Nanobody design notes: EthD domain-containing protein

The surface covered by the nanobody is a mostly greasy patch on the target, made of helix faces beside a strand, with a polar, partly charged loop along one edge. The target is an EthD domain-containing protein from leotiomyceta, a large group of fungi, and the sequence used may be only one domain of it. Every structure and outcome described here was computed; nothing was measured in a laboratory, so whether any of these designs really binds is unknown.

Target sequence: MPSYVTVVYPQGAKFNKDYYKSTHMPLVEAKWKQYGLKSWKVLYLPDDAPYTVEAILEFDNIGEFQTAASSPEAKEVLGDIENFSDKQPVIIAGDVAYSG
Starting nanobody sequence: QVQLQESGGGLVQAGGSLRLSCAASGRTFSIIIMGWFRQAPGKEREFVAAVLVGDGRTYNADSVKGRFTISRDNAKNTVSLQMNSLKPEDTAVYYCAAGLFVTRRGDLYQYWGQGTQVTVSS

The two are predicted to dock like this:
């Protein structure tokens, strides 16, 4: 069963969208593909939402994300956040329970 | 790359209060959640409370709801646990922990302090 990781950055963050697209997300893919990152999508959220940017990452299972998050490469991925956002995200993850 | 140091433990009478602090140093911007766990002798480590760095939301274990309050000082990367109405069953080593995503599972937290003893006498 696939797992999804939701990464949301608070509304009001000083967020560099160009860096996120051109640099951060390619870094995430390069560093976490070895741990089963299958795909990702980025959403720009409406101004009245509590978050401004959302990334959705697909892994084969929650264990693969847990491994990626515990890896030496996670330091690089999460350490890059300060280069595009002045606020840390909320990161939540779960296995798909059912789908339609 | 992240070091956690607890302080504030000690001996306190039942019904009393104690405030634990945890200072984080190193690459702290990578931390997504900070929390407190505790372990009494002969028991498994259990979740006490956590705060989400990104939005400040807090969570408490049911056993401490209404008595313990977790807070975070963003400027100093310090997390505190205010413990009120202490009971003998709160006696434990309290550990500060930091993680890279939201969870209550201790085995998924990446960084741990060395622990501070809290002893509640009757």
């Amino acid at each position: 069963m696939p797992s999804y990781v939701t990464v949301v950055y608070p509304q009001g963050a000083k967020f560099n969208k160009d860096y996120y697209k051109s640099t951060h997300m390619p870094l995430v893919e390069a560093k976490w593909k070895q741990y089963g990152l299958k795909s990702w999508k980025v959403l720009y959220l409406p101004d009245d939402a509590p978050y401004t940017v959302e990334a959705i990452l697909e892994f084969d299972n929650i264990g693969e994300f847990q491994t990626a998050a515990s890896s030496p490469e996670a330091k690089e991925v999460l350490g890059d956040i300060e280069n595009f956002s002045d606020k840390q995200p909320v990161i939540i993850a779960g296995d798909v329970a059912y789908s339609g | 790359q992240v070091q956690l140091q607890e302080s504030g433990g000690g001996l306190v009478q039942a019904g009393g209060s104690l405030r634990l602090s945890c200072a984080a140093s190193g690459r702290t911007f990578s931390i997504i959640i900070m929390g407190w766990f505790r372990q009494a002798p002969g028991k498994e480590r259990e979740f006490v409370a956590a705060v989400l760095v990104g939005d400040g939301r807090t969570y408490n274990a049911d056993s401490v709801k209404g008595r313990f309050t977790i807070s975070r000082d963003n400027a100093k990367n310090t997390v505190s646990l205010q413990m009120n109405s202490l009971k003998p069953e709160d006696t434990a080593v309290y550990y500060c922990a930091a993680g890279l995503f939201v969870t209550r599972r201790g085995d998924l937290y990446q960084y741990w302090g060395q622990g501070t003893q809290v002893t509640v006498s009757s």

In the starting model, three binder loops (CDR1, CDR2 and CDR3) made most of the contacts. Binder Phe29 and Ile32 in CDR1 lay against the target's loop from Asp86 to Pro89 and its surroundings. In CDR2, binder Asp55 hydrogen-bonded to target Tyr51. In CDR3, binder Phe101 sat among target Phe65, Ala69 and Ile91, while binder Val102 paired backbone to backbone with Ile91. Each design below changed the running best at that point, which at first was the starting nanobody.

The first design carried F29S/D107E, and its predicted binding was weaker, so the running best stayed the same. Phe29, in CDR1, had covered target Ile81, Glu82, Asp86, Lys87 and Gln88. Ser29 kept only a hydrogen bond from its backbone to Gln88. Residue 107, in CDR3, had no steady contact before or after. The likely cost was the lost bulk at position 29, though the pair was not separated here.

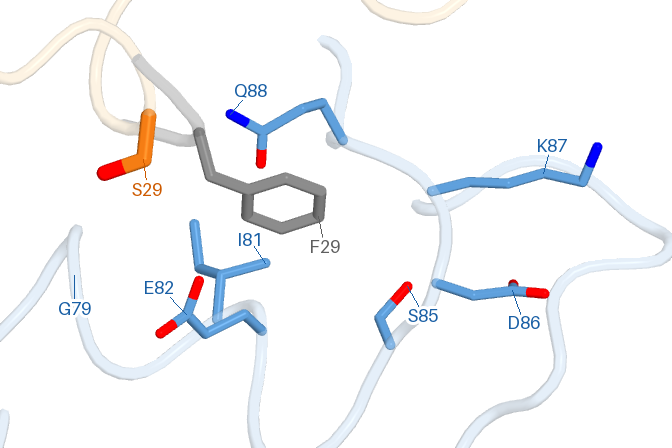
Close-up of F29S, with the old side chain in gray, the new one in orange and target residues, including Ile81, Glu82 and Gln88, in blue. In every panel, a dashed line is a polar contact in that particular model; some don't hold up in repeat predictions, and the text doesn't count them.

The next design combined I32N in CDR1 with L108D in CDR3. Predicted binding was unchanged, and neither mutation was kept. Ile32 had rested on target Pro89 and Ile91; Asn32 hydrogen-bonded to Gln88 instead. Leu108 had touched Gln66, to which Asp108 now hydrogen-bonded. Phe29 lost part of its contact, while binder Leu52 and Leu100 gained some. The new polar contacts may have offset the greasy ones that were lost.

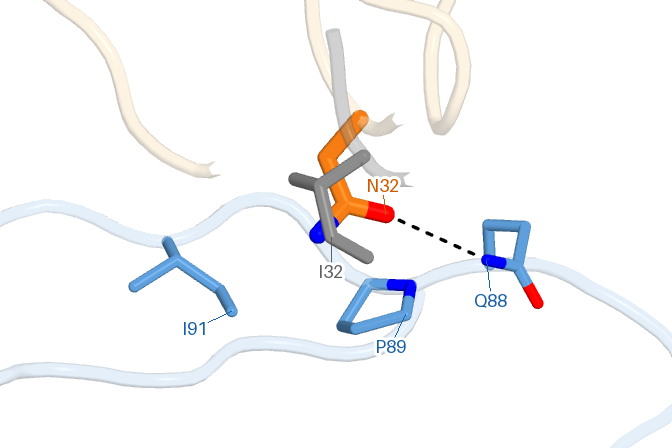
Close-up of I32N with target Gln88, Pro89 and Ile91.

D55N/V102I came next, pairing a CDR2 mutation with one in CDR3, and it was expected to hurt binding badly. The running best did not change. Asp55 had hydrogen-bonded to target Tyr51 and touched Val90, while Val102 had paired with the Ile91 backbone and lain on Ile92. The model gave no trustworthy placement for the new version, so its contacts cannot be read. Asparagine lacks aspartate's negative charge, which may have mattered, but the two mutations cannot be told apart.

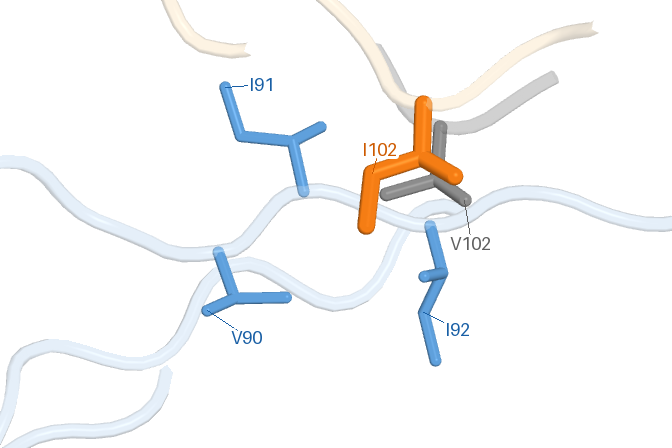
Close-up of V102I with target Val90, Ile91 and Ile92.

L52M, in CDR2, was then tried alone, and predicted binding was again unchanged; Leu52 stayed. Leucine had only grazed target Val90, whereas Met52 rested on it more firmly. Elsewhere, binder Asp55 lost its hydrogen bond to Tyr51 and binder Gln110 lost one to Ser70, while Leu100 gained contact with Ala69 and Tyr111 with Lys75. The gains and losses may simply have balanced.

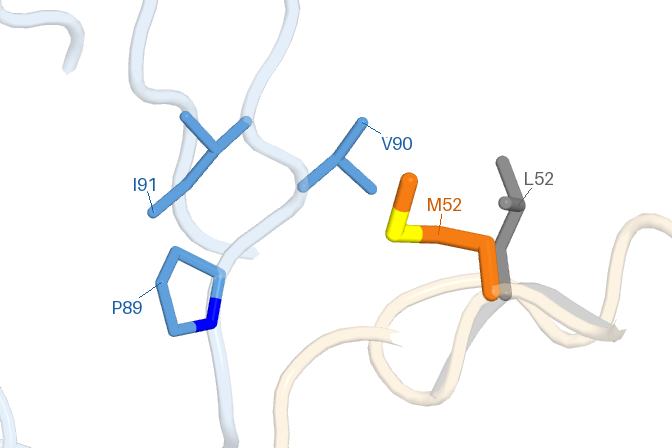
Close-up of L52M with target Pro89, Val90 and Ile91.

In the design with I32D/F101G, the modelled interaction became far weaker, and the running best was retained. Ile32 had covered Pro89 and Ile91, and Phe101 had filled the space by Phe65, Ala69 and Ile91. No reliable pose emerged for the mutant. Glycine has no side chain to replace the phenylalanine, and aspartate puts a charge where a greasy group had been; either could have contributed.

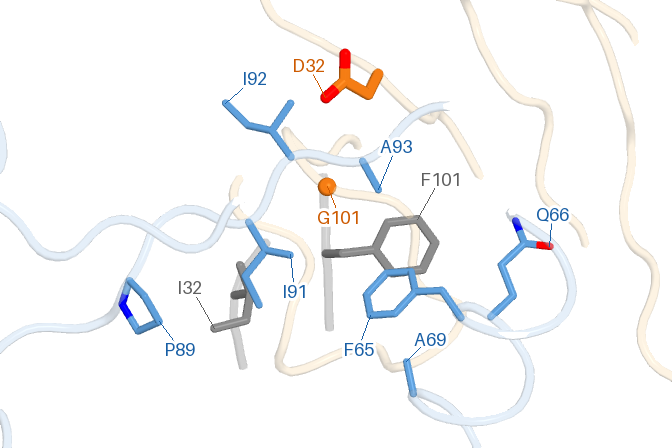
Close-up of F101G and I32D, with target residues including Phe65, Ala69, Pro89 and Ile91.

V53T changed a single CDR2 residue, and predicted binding was improved, making this the new running best. Both Val53 and Thr53 rested on target Gln88, and binder Gln110 even lost its hydrogen bond to Ser70. The listed contacts therefore do not explain the gain.

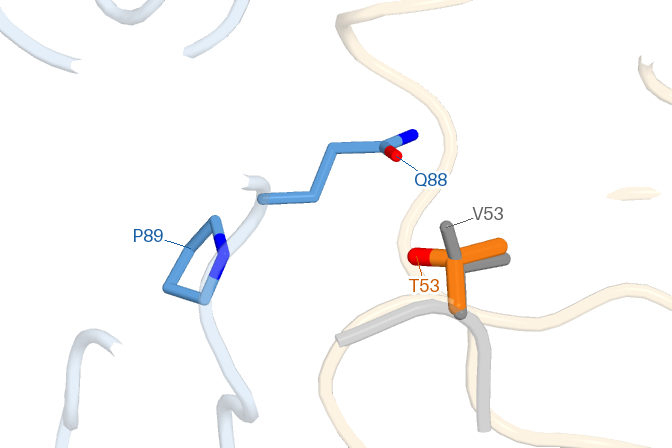
Close-up of V53T with target Gln88 and Pro89.

On that background, F101I/R105N altered two CDR3 positions and was predicted to diminish binding severely, so V53T alone was carried forward. Phe101 had touched Phe65, Ala69 and Ile91, while Arg105 had only skimmed Gln66. The mutant's pose was too uncertain to show what replaced them. Isoleucine is smaller than phenylalanine and not aromatic, a possible reason, but R105N was changed at the same time.

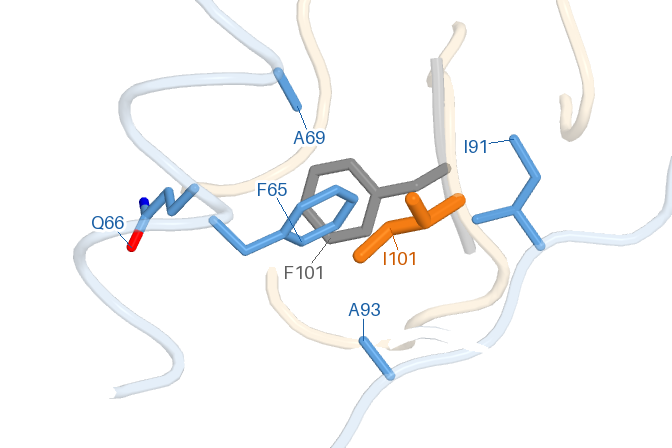
Close-up of F101I with target residues including Phe65, Ala69 and Ile91.

L52F/D55S changed two neighbors in CDR2. It was expected to hurt binding by a wide margin, and the running best remained as it was. Leu52 had made only slight contact with Val90, while Asp55 had held Tyr51 by a hydrogen bond and touched Val90. The new pose could not be trusted. Serine is smaller than aspartate and uncharged, which may have weakened the hold on Tyr51, though the bulkier Phe52 could also have contributed.

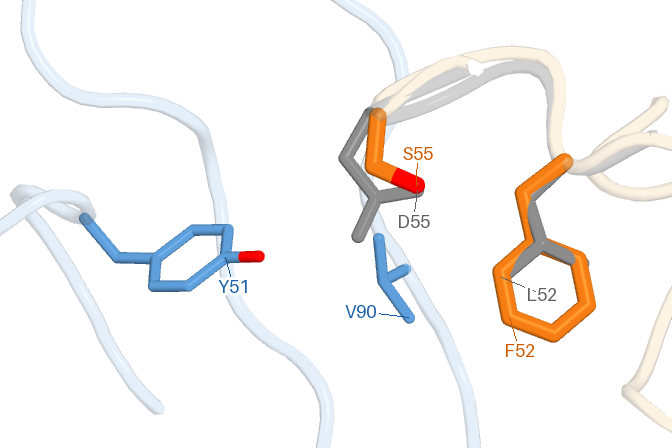
Close-up of D55S and L52F laid onto the earlier design's pose, with target Tyr51 and Val90.

With R105P as its only mutation, the following design had much weaker predicted binding and was set aside. Arg105, in CDR3, had scarcely met target Gln66, so lost contact explains little. Proline is rigid as well as uncharged, and it may have disturbed the loop's shape; the model found no dependable pose to test that idea.

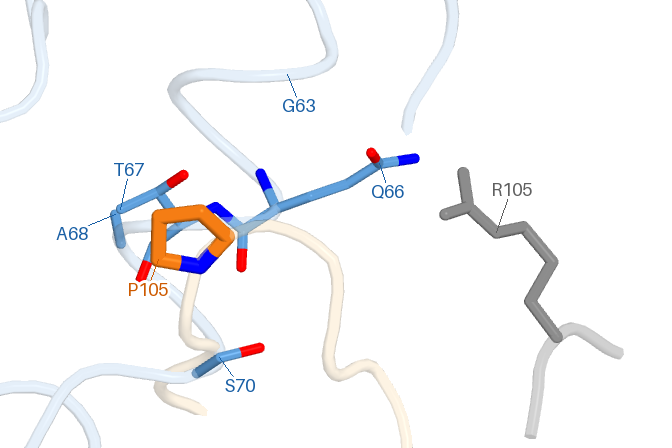
Close-up of R105P laid onto the earlier design's pose, with target residues including Gln66 and Ser70.

S30M/R105K paired a CDR1 mutation with one in CDR3, and the modelled interaction got stronger. Both joined V53T in the running best. Ser30 had touched target Leu78, and the longer Met30 reached Lys75 as well. Lys105 had no steady contact but kept arginine's positive charge. Binder Gln110 regained its hydrogen bond to Ser70. Methionine's greater greasy surface may have helped, although the pair was not split.

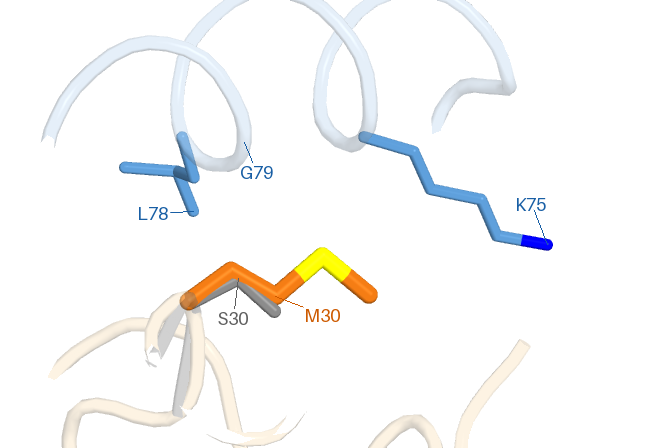
Close-up of S30M with target Lys75, Leu78 and Gly79.

A single CDR3 mutation, L100K, was predicted to weaken binding greatly, leaving the running best in place. Leu100 had lain against target Leu78. No clear pose was found with lysine there. A charged side chain is a poor match for a greasy leucine, which probably accounts for at least part of the loss.

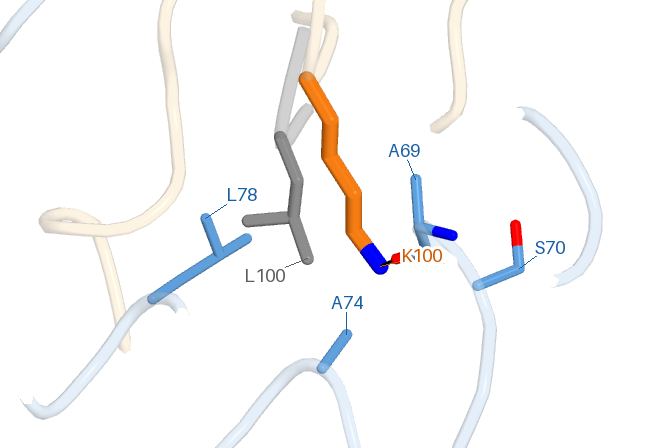
Close-up of L100K with target Ala69, Ser70, Ala74 and Leu78.

T53F/L100Y revisited two positions, one in CDR2 and one in CDR3. Predicted binding was stronger, and both mutations were carried forward. Phe53 stayed on target Gln88, as Thr53 had. Tyr100 kept Leu100's contact with Leu78 and added Ala74. Backbone hydrogen bonds from binder Phe29 and Ile31 to Gln88 disappeared. The larger aromatic side chains may have outweighed that loss, but their separate shares are unknown.

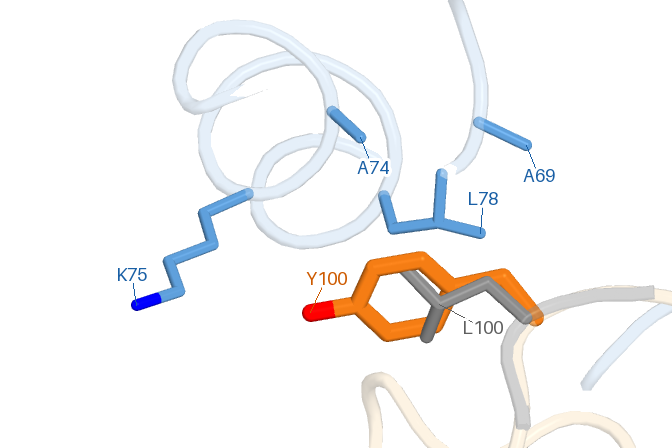
Close-up of L100Y with target Ala69, Ala74, Lys75 and Leu78.

F101I was now tested by itself, and predicted binding was drastically reduced; Phe101 was retained. Ile101 still touched target Phe65 and Ile91 but lost Ala69. Nearby, binder Ile32 exchanged its contact with Leu78 for one with Gln88. The smaller, non-aromatic side chain probably filled the site less well. Here the drop could be assigned to position 101 alone.

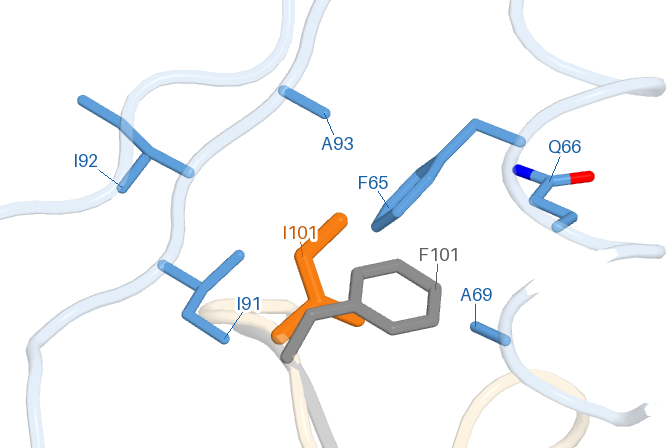
Close-up of F101I with target residues including Phe65, Ala69 and Ile91.

D55H, another lone mutation, was expected to hurt binding severely, and Asp55 stayed in the running best. Aspartate had hydrogen-bonded to target Tyr51 and touched Val90. With histidine, the model did not settle on a credible pose. Losing the negative charge is a plausible cause, and would also fit the poor results of the pairs containing D55N and D55S.

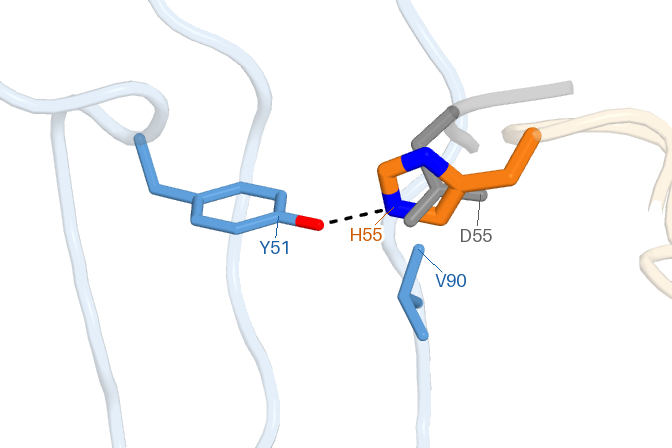
Close-up of D55H with target Tyr51 and Val90.

For L52W/F101Y, the modelled interaction was much weaker, and neither mutation was adopted. Trp52 lost even the faint touch Leu52 had made on Val90. Tyr101 kept all three of phenylalanine's partners, Phe65, Ala69 and Ile91, while binder Ile32 lost Leu78. These modest changes do not account for so large a drop, and the pair leaves its source open.

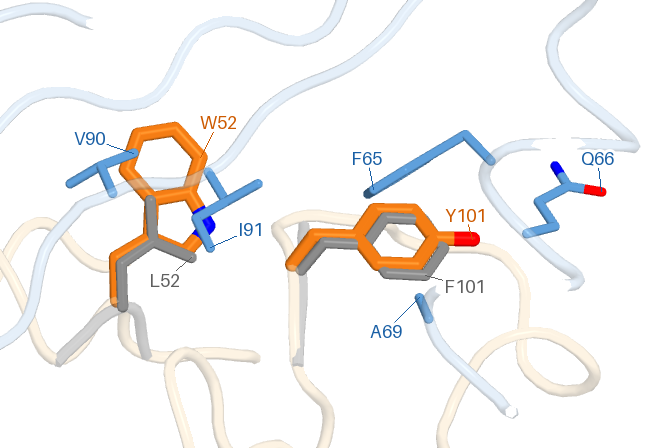
Close-up of F101Y and L52W, with target residues including Phe65, Ala69, Val90 and Ile91.

F29S then returned without D107E, and it was predicted to diminish binding sharply. The running best kept Phe29, which spanned target Ile81, Glu82, Asp86, Lys87 and Gln88. The serine version had no reliable pose. A small polar side chain cannot offer the same broad greasy surface, the probable reason for the loss.

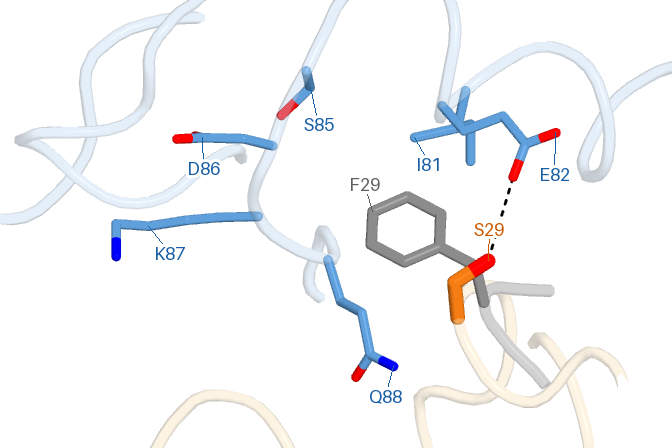
Close-up of F29S with target residues including Ile81, Glu82, Asp86 and Gln88.

F29P/Y100L gave far weaker predicted binding, and the running best was unaltered. Pro29 made only fleeting contact with Leu78, Gly79, Glu82 and Gln88. Leu100 held Leu78 but exchanged Ala74 for Ala69. Binder Arg27 also lost its salt bridge to Glu82 and its hydrogen bond to the Gly79 backbone, and Met30 lost Gly79. Proline's smaller surface may have loosened this edge, but the mutations were not tested apart.

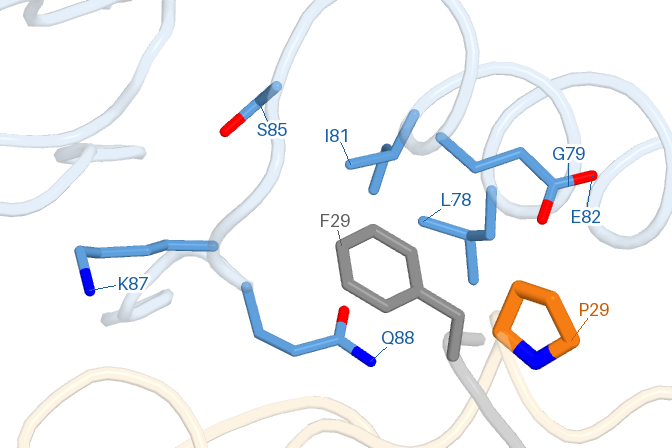
Close-up of F29P with target residues including Leu78, Gly79, Glu82 and Gln88.

F29Y/I31L made two changes in CDR1 and was expected to hurt binding heavily; neither was kept. Tyr29 held on to Glu82 alone among phenylalanine's five partners. Position 31 merely brushed Gln88 with either residue. Tyrosine's added polarity may have suited this site poorly, though I31L cannot be fully excluded.

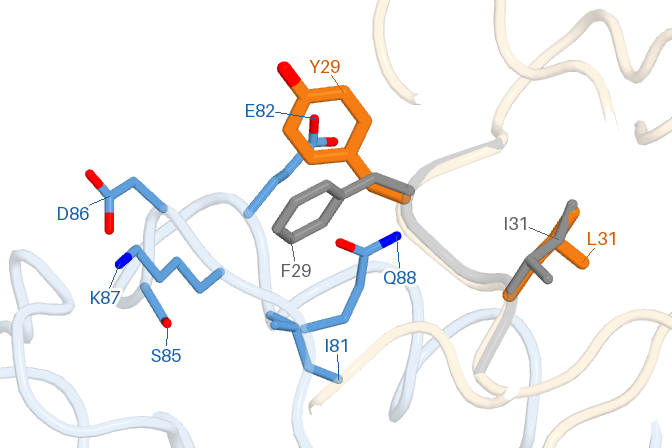
Close-up of F29Y and I31L with target residues including Ile81, Glu82, Lys87 and Gln88.

F29K/Q110S joined CDR1 and CDR3 mutations, and predicted binding was far weaker, so the running best stood. Phe29's broad contact was at stake, as was a hydrogen bond from the Gln110 side chain to the target's Ala69 backbone. The mutant's placement was unclear. Lysine swaps an aromatic ring for a charged chain, a likely handicap, but Q110S may have added to it.

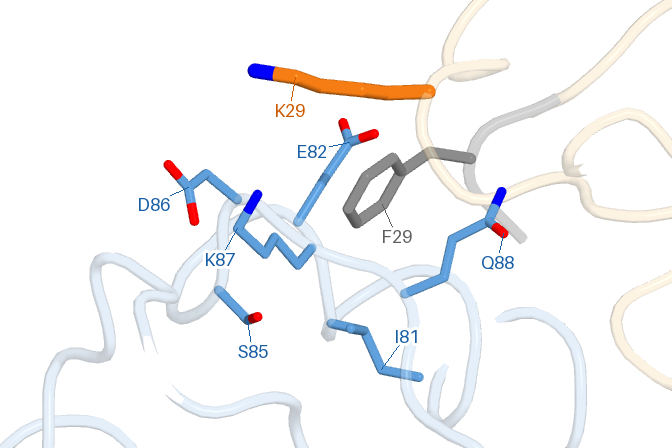
Close-up of F29K with target residues including Ile81, Glu82, Asp86 and Gln88.

The overall best was therefore the design that differed from the start by S30M/V53F/L100Y/R105K. Its predicted binding was far stronger than the starting nanobody's, and its modelled interface was confident.

Best nanobody sequence: QVQLQESGGGLVQAGGSLRLSCAASGRTFMIIIMGWFRQAPGKEREFVAAVLFGDGRTYNADSVKGRFTISRDNAKNTVSLQMNSLKPEDTAVYYCAAGYFVTRKGDLYQYWGQGTQVTVSS

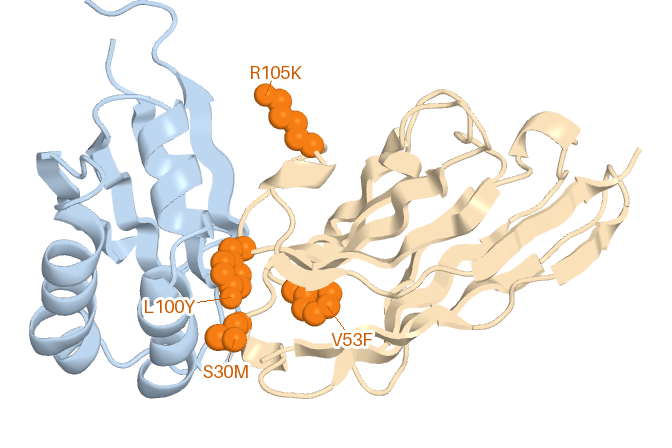
The whole final complex, with the target in pale blue, the binder in pale orange and the side chains that differ from the start as orange spheres.

For this target, the predictions favored a broad aromatic and greasy contact, anchored by a few polar ones. Binder position 29 called for phenylalanine: serine alone was much worse, and the pairs containing proline, tyrosine or lysine also did poorly. Position 101 likewise favored phenylalanine over isoleucine; glycine and tyrosine appeared only in losing pairs. At position 100, tyrosine belonged to an improving pair, whereas lysine alone was strongly disfavored, so a charge is best avoided there.

Position 55 favored aspartate beside target Tyr51 and Val90. Histidine alone was much worse, and asparagine and serine fell in losing pairs. Yet L52M lost the Tyr51 hydrogen bond without a predicted penalty, so that bond cannot be the whole story. Position 53, against Gln88, was more tolerant: threonine alone improved on valine, and phenylalanine arrived in a better pair.

Methionine at position 30 looked promising over Lys75 and Leu78, but was tested only with R105K. At position 105, proline was the clear choice to avoid, while lysine was at least compatible with improvement. Position 52 accepted methionine without gain, and phenylalanine and tryptophan there appeared only in losing pairs. Positions 32, 102, 108 and 110 also touched the target, but were changed only in pairs, so their own preferences remain open.